Researcher: What surface of the target does the binder cover?

Modeller: A mostly helical patch of a peptidase M41 domain-containing protein from Actinomycetes, where leucines and a tryptophan lie among charged side chains. The minibinder lays its β-strands across it. All structures and binding outcomes here are computed, not measured.

Researcher: The target sequence is: MTDRIRACAEHEAGHAVVARALGYHVHTIHVGQDGSGYTAWDYSRAPHDHRAAITAAGDVAARTLGTTPYLDLACDDLARFEADHGLEALWSANRLAERLLTLHKTAVFRLASRLTEHRTLTFP

The starting binder, our first incumbent, is: MKIKAFKIPLGNNGILYAIVSDGIIKIYIRLSDKFSDEDLKKIFKLINEFNPDPPIKSLKDLRRALYRGNMRYAKIYPDGSILFELDVKER

This is the structural model for those sequences.
Amino acid sequence: MTDRIRACAEHEAGHAVVARALGYHVHTIHVGQDGSGYTAWDYSRAPHDHRAAITAAGDVAARTLGTTPYLDLACDDLARFEADHGLEALWSANRLAERLLTLHKTAVFRLASRLTEHRTLTFP
Amino acid sequence: MKIKAFKIPLGNNGILYAIVSDGIIKIYIRLSDKFSDEDLKKIFKLINEFNPDPPIKSLKDLRRALYRGNMRYAKIYPDGSILFELDVKER
Repeated sequence: MTDRIRACAEHEAGHAVVARALGYHVHTIHVGQDGSGYTAWDYSRAPHDHRAAITAAGDVAARTLGTTPYLDLACDDLARFEADHGLEALWSANRLAERLLTLHKTAVFRLASRLTEHRTLTFP
Repeated sequence: MKIKAFKIPLGNNGILYAIVSDGIIKIYIRLSDKFSDEDLKKIFKLINEFNPDPPIKSLKDLRRALYRGNMRYAKIYPDGSILFELDVKER
């Protein structure tokens, strides 16, 4: 239960931190009990390579910054990535996301902790 | 057309991403420097659930498929990550 919430929080924090690092406003981040979650940001204003990196960032954060065993529970992002970008875009998307998450790893941990506690964060 | 998606961690920083759709499996693998035989078993277990053509049960089988041109697509990235596609029978 708590492990699933933390895993989702780390995943969503990854999306949010990379989106912010690329200059986009994040409106809402939500973490559900069932392993669901979302990060609402200005997707329509972003070029394709930024969209791909931000989309890949959730899994990259969970895999590289967290120790959670719940990667299999959040496969929706992968199917969406294939539909929107194709796995051919994944190497460069992961590379950009990894670089930005490394630079901002403290922000990821802080945000994940806030999300674990509050479940929904809204930003004006 | 139904898409099945899989994510399997491989060691500390490695990952296998797989998409199965329309009789094709598309596989992206990033191995960590510390990958193990256990990681390889995970990769081949997943692939063989879909009865690939050709069968891929080992690194030797994978190399053979690449050399014989039996893959639909294969690309190797500068960090050693691999993206490839195989024909499969879905279950």

Does the I8T plus D79E variant represent an improvement in binding?

Modeller: No, a large predicted regression, with no reliable bound pose. The binder's loop residue Asp79 hydrogen-bonds to the target's Trp91 and rests against it, and the longer glutamate may not fit that geometry. Ile8 makes no lasting target contact but could support the fold, so either mutation may be responsible.

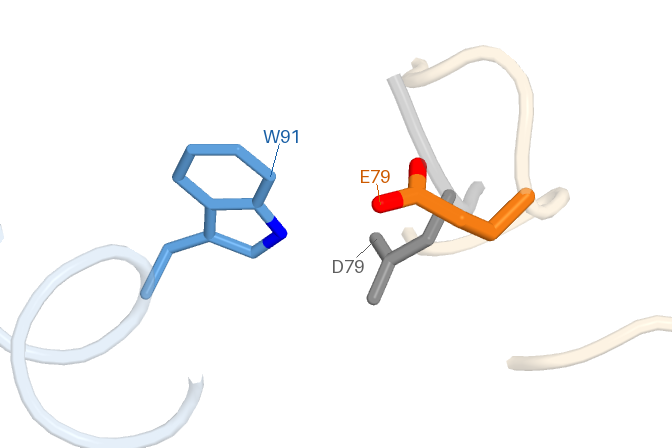
D79E near the target's Trp91, overlaid on the earlier pose, with the old side chain gray, the new one orange and target residues blue. Here and below, any dashes link polar atoms that lie close in one sampled model; the text counts only contacts that most of the models share.

Researcher: True or false: compared with the incumbent, I15V with K26S changes binding very little.

Modeller: False; predicted binding deteriorates sharply, and the placement becomes uncertain. The binder's Ile15 leans on the target's Arg63, while its Lys26 touches Leu87 and forms salt bridges with Glu82 and Glu88. Valine shortens the first side chain, and serine has neither lysine's reach nor its charge. Both could matter.

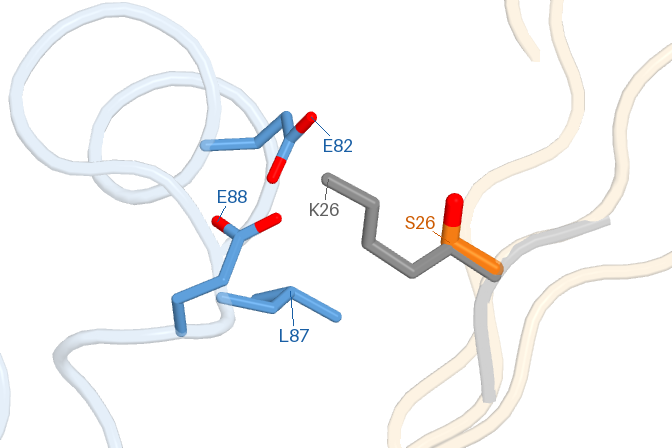
K26S overlaid on the earlier pose, with the target's Glu82, Leu87 and Glu88.

Researcher: Would A5T with F6D hurt how this binder sticks?

Modeller: Yes, it's predicted to hurt badly, leaving no dependable pose. In the binder's first strand, Ala5 sits against the target's Leu78, and Phe6 only grazes Cys75 and Leu78. Threonine might crowd the contact, or exchanging an aromatic ring for a charge might destabilize the strand.

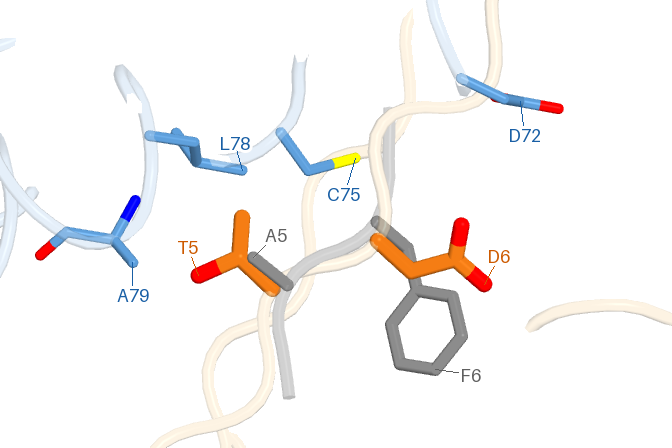
A5T and F6D overlaid on the earlier pose, with the target's Cys75, Leu78 and Ala79.

Researcher: I'm deciding whether to order Y28R with P78A. Does it bind better or worse than the incumbent?

Modeller: Much worse; predicted binding drops and the pose is unresolved. The binder's Tyr28 covers the target's Leu90 and Trp91, and its Pro78 also meets Trp91. Arginine would bring charge onto a hydrophobic spot, while alanine would loosen the loop. Either could disturb the fit around the tryptophan.

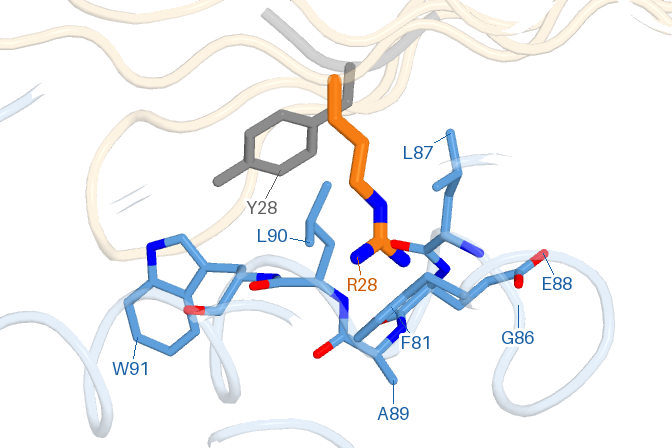
Y28R overlaid on the earlier pose, with the target's Leu87, Leu90 and Trp91.

Researcher: Does Y77G with L83T make the binder bind better?

Modeller: No, it's expected to bind far worse, with no trustworthy placement. The binder's Tyr77 lies against the target's Trp91, and its Leu83 against Leu87 and Glu88. Glycine removes a side chain altogether and threonine is smaller and more polar, so the pair probably strips away useful nonpolar surface.

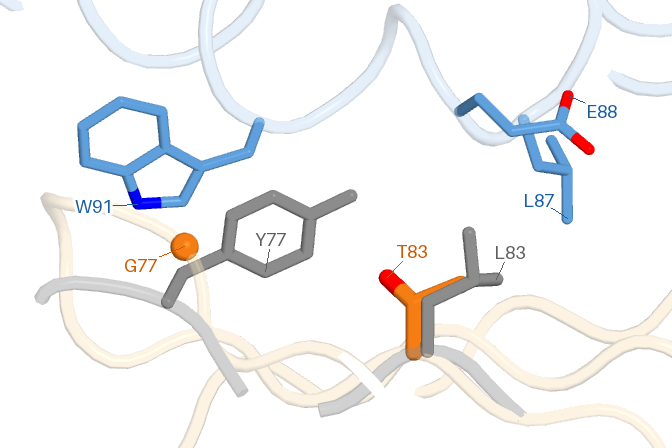
L83T and Y77G overlaid on the earlier pose, with the target's Leu87, Glu88 and Trp91.

Researcher: Is Y77N alone an improvement?

Modeller: No, a predicted regression. Asparagine still reaches the target's Trp91, but a small amide presumably covers it less well than an aromatic ring. Elsewhere, the binder's Lys7 loses contact with the target's Leu78.

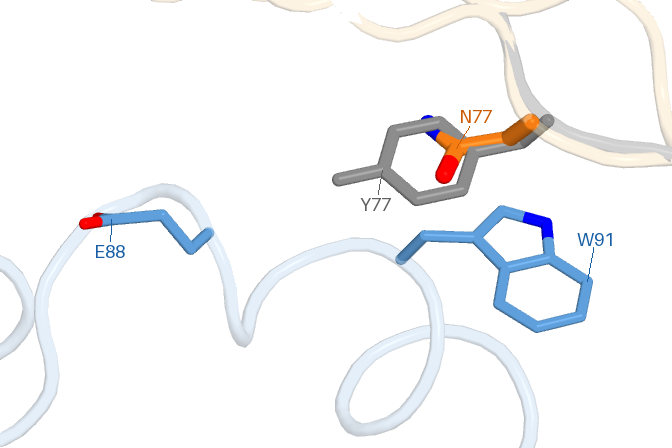
Y77N with the target's Glu88 and Trp91.

Researcher: True or false: N13G with Y77N changes binding very little.

Modeller: False; computed binding deteriorates greatly. The binder's loop residue Asn13 has a backbone hydrogen bond to the target's Arg63, which disappears with glycine. Asn77 still touches Trp91, but the binder's Tyr28 no longer does. The drop exceeds that of Y77N alone, suggesting that glycine adds harm, perhaps through loop flexibility.

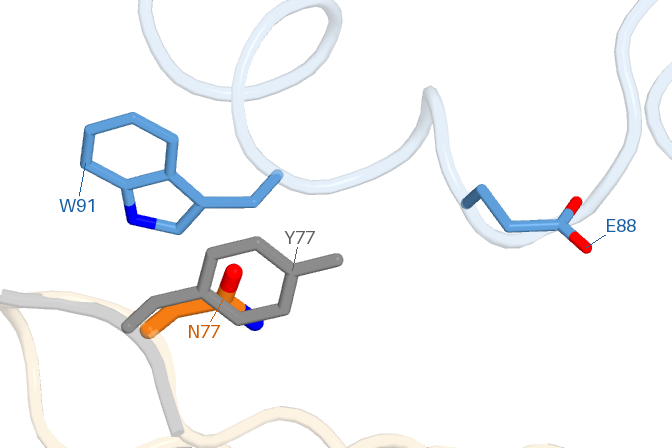
Y77N with the target's Glu88 and Trp91.

Researcher: Would K7N with I19L hurt binding?

Modeller: Yes, it's predicted to hurt severely, and no convincing pose emerges. The binder's Lys7 pairs with the target's Asp59 and runs along Cys75 and Leu78; asparagine lacks both its charge and its long hydrocarbon stretch. The binder's Ile19 nestles among Leu78, Glu82 and Leu87, where leucine's different branching may fit poorly. Their effects can't be separated.

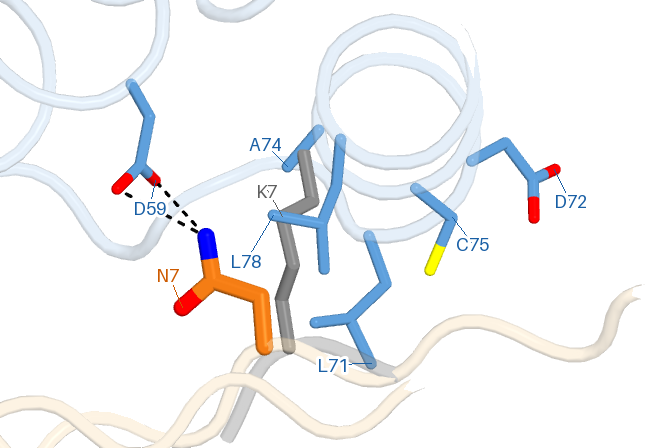
K7N with the target's Asp59, Cys75 and Leu78.

Researcher: Should I expect L83N to bind better or worse than the incumbent?

Modeller: Far worse; predicted binding drops, without a settled pose. This isolates the binder's Leu83, in the fifth strand, which contacts the target's Leu87 and Glu88. Asparagine is similar in size but polar, so hydrophobic character seems to be what counts, whether for the interface or the fold beneath it.

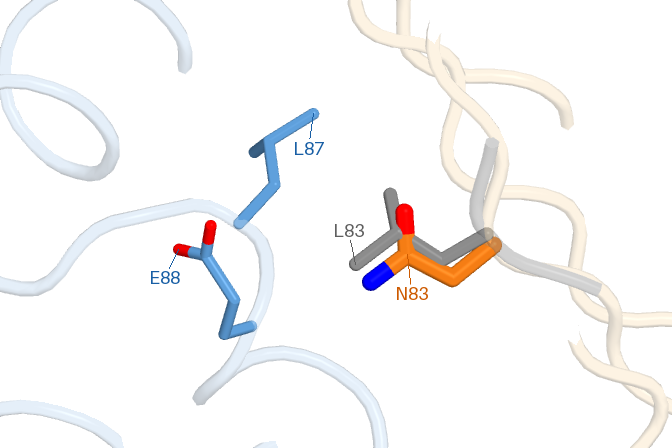
L83N overlaid on the earlier pose, with the target's Leu87 and Glu88.

Researcher: Does Y17V make it bind better?

Modeller: No, modelled binding is much worse. The binder's Tyr17, in the second strand, hydrogen-bonds to the target's Asp59 and contacts Leu78 and Leu90. Valine keeps Leu78 and picks up Leu87, but loses Asp59 and Leu90, and the binder's Ala5 leaves Leu78. Tyrosine probably suits this spot because its ring covers leucines while its hydroxyl reaches a polar partner.

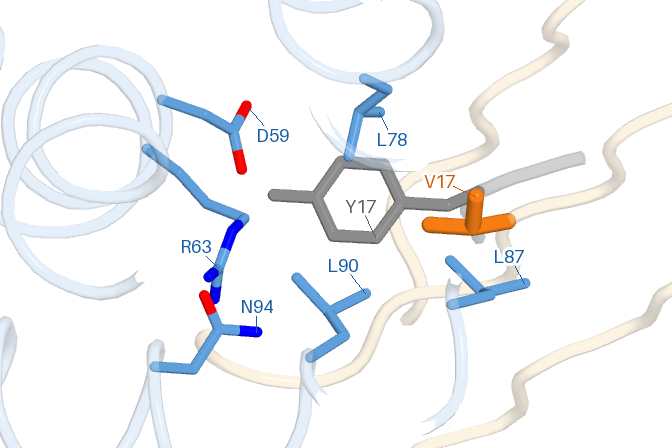
Y17V with the target's Asp59, Leu78, Leu87 and Leu90.

Researcher: Does R30D represent an improvement?

Modeller: Yes, a predicted improvement, and it becomes the incumbent. The binder's Arg30, in the third strand, has a salt bridge to the target's Glu98 but sits near the positive Arg63. Aspartate instead pairs with Arg63 and Arg95 and hydrogen-bonds to Asn94. The binder's Asp79 also gains a salt bridge to Arg95. Reversing the charge apparently turns repulsion into attraction, outweighing the lost Glu98 pairing.

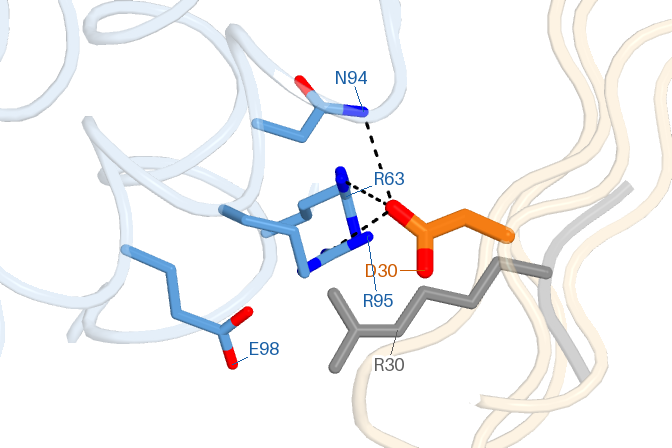
R30D with the target's Arg63, Asn94, Arg95 and Glu98.

Researcher: True or false: on this incumbent, Y77N changes binding very little.

Modeller: False; predicted binding deteriorates. Asparagine again keeps a contact with the target's Trp91, probably a poorer one. Farther away, the binder's Lys7 and Pro9 gain contact with the target's Leu71, and Lys7 trades its hydrogen bond to the Ala74 backbone for simple contact while losing Leu78. The binder may be shifting as a whole.

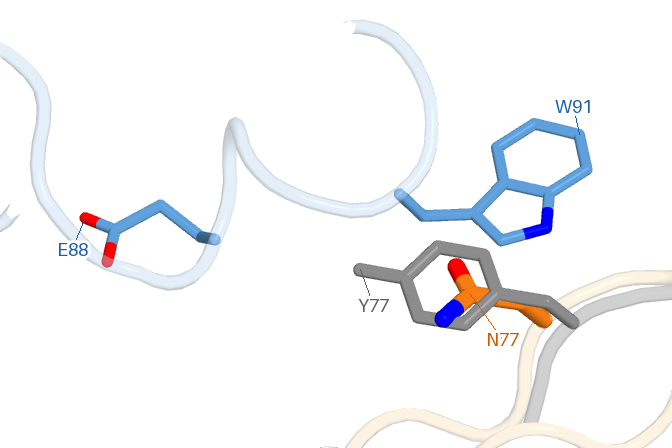
Y77N with the target's Glu88 and Trp91.

Researcher: Would K7I with L31S hurt?

Modeller: No, it should help, according to the prediction, and both mutations carry forward. The binder's Lys7 gives up its Asp59 salt bridge and Ala74 backbone hydrogen bond, and isoleucine settles against the target's Leu71, Ala74, Cys75 and Leu78. The binder's Ile3 and Ala5 gain Ala79 and its Tyr28 gains Leu87, though Asn13 loses its bond to Arg63. A hydrophobic side chain plausibly suits this nonpolar stretch. Binder position 31 has no persistent target contact before or after, but a contribution from serine can't be excluded.

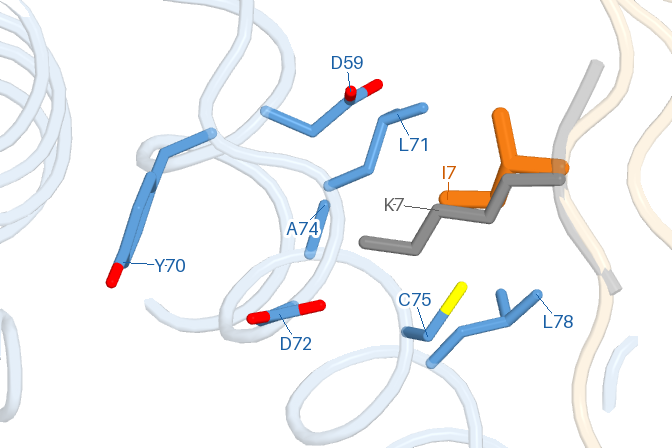
K7I with the target's Asp59, Leu71, Ala74, Cys75 and Leu78.

Researcher: If I order I19V with Y77N, should it bind better or worse than the incumbent?

Modeller: Neither; it's predicted to be about the same, so the incumbent stays. The binder's Val19 keeps isoleucine's contacts with the target's Leu78, Glu82 and Leu87. Asn77 touches Trp91 but lacks the hydrogen bond that Tyr77 now makes to the Glu88 backbone. Valine might offset a cost of asparagine, although the contacts don't show how.

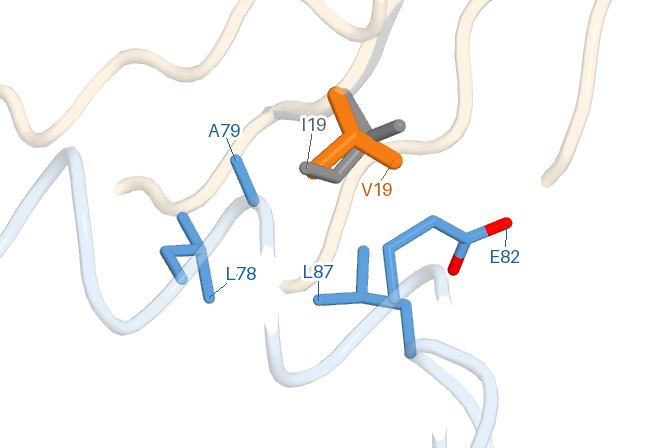
I19V with the target's Leu78, Ala79, Glu82 and Leu87.

Researcher: Does S32R make it bind better?

Modeller: No, it's computed to bind worse. The binder's loop residue Ser32 has no regular target partner. Arginine gains a salt bridge to the target's Glu98 but comes close to Arg95, to which the binder's Tyr28 now hydrogen-bonds. As at position 30, repulsion from a target arginine seems to outweigh pairing with Glu98.

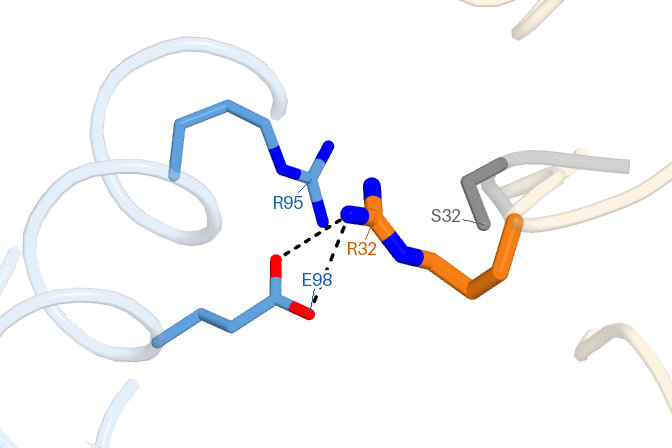
S32R with the target's Arg95 and Glu98, the old binder overlaid on the new pose.

Researcher: Is P78Y with S81W an improvement?

Modeller: No, a large predicted regression. The binder's Ser81 only brushes the target's Trp91 and Arg95, and tryptophan there does lie against Trp91. But Tyr78 loses proline's contact with that ring. The binder's Asp79 also loses its bonds to Trp91 and Arg95, and Tyr77 its bond to the Glu88 backbone. The added bulk, the missing proline or both probably distort this loop.

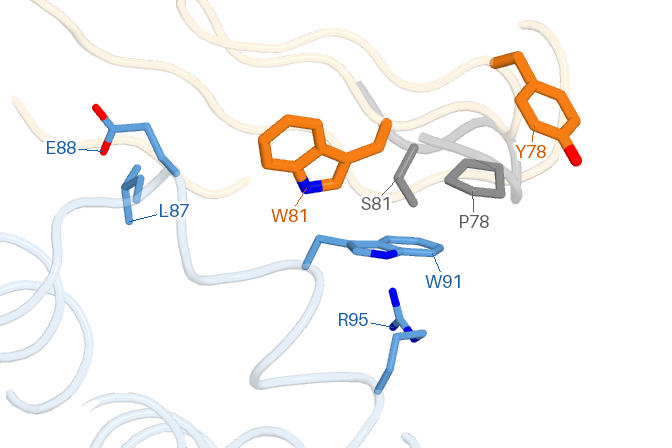
S81W and P78Y with the target's Leu87, Glu88, Trp91 and Arg95.

Researcher: True or false: Y77L changes binding very little.

Modeller: False; modelled binding deteriorates. Leucine retains contact with the target's Trp91 but cannot make tyrosine's hydrogen bond to the Glu88 backbone. Hydrophobicity alone appears insufficient, so the ring, its hydroxyl or both may matter.

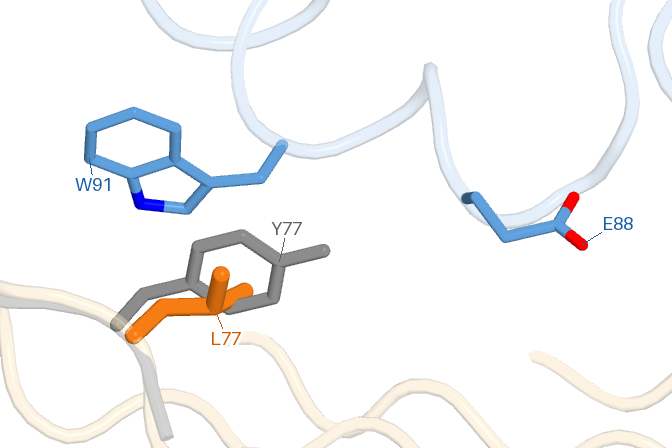
Y77L with the target's Glu88 and Trp91.

Researcher: Would I19V with Y28F hurt?

Modeller: No, it's predicted to help, and the pair joins the incumbent. The binder's Val19 still meets the target's Leu78, Glu82 and Leu87, and Phe28 keeps tyrosine's contacts with Leu87, Leu90 and Trp91. Unchanged partners leave the gain unexplained. Shedding a hydroxyl in hydrophobic surroundings could help, as could a slightly smaller residue at 19, but neither mutation appears alone.

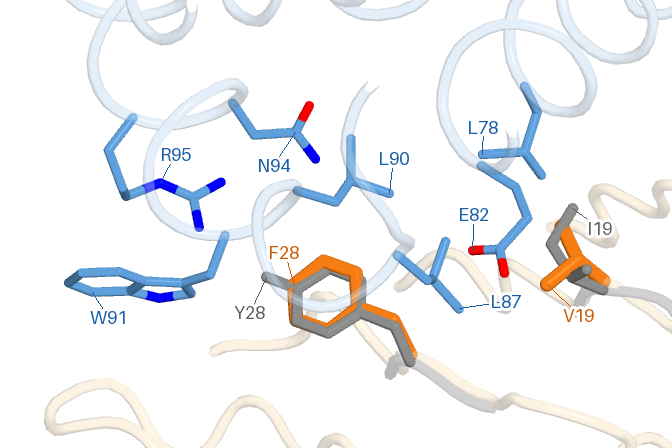
Y28F and I19V with the target's Leu78, Glu82, Leu87, Leu90 and Trp91.

Researcher: Which design is best overall?

Modeller: That last one, carrying K7I, I19V, Y28F, R30D and L31S. It is predicted to bind far better than the start, with a confidently modelled interface.

Its sequence is: MKIKAFIIPLGNNGILYAVVSDGIIKIFIDSSDKFSDEDLKKIFKLINEFNPDPPIKSLKDLRRALYRGNMRYAKIYPDGSILFELDVKER

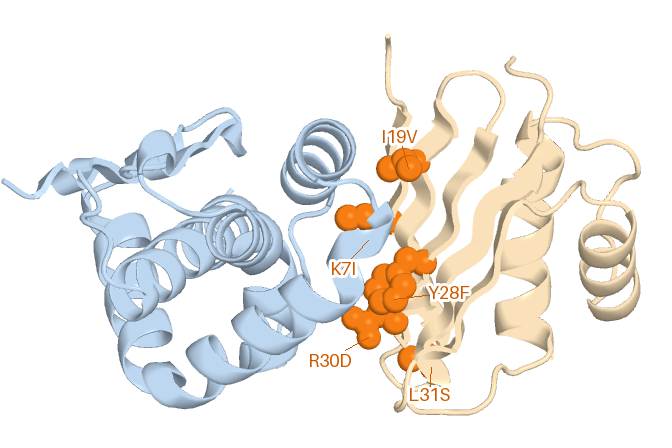
The final complex, with the target pale blue, the binder pale orange and side chains that differ from the start as orange spheres.

Researcher: What does this target want from a binder?

Modeller: The predictions favor nonpolar cover for the target's surface from Leu71 to Trp91, supplied by the binder's Ile3, Ala5, Ile7, Val19, Phe28 and Leu83. They favor tyrosine at binder position 17, covering leucines while hydrogen-bonding to the target's Asp59 and Arg63, and the binder's Tyr77, Pro78 and Asp79 intact around the target's Trp91.

At the edges, they favor complementary charge: the binder's Asp30 and Asp79 facing the target's Arg95, and its Lys26 between Glu82 and Glu88. Support for individual residues is weaker where they change only in pairs.

They disfavor arginine at binder positions 30 and 32, a polar residue at 83, smaller replacements for the tyrosines at 17 and 77, and bulky rings introduced together at 78 and 81.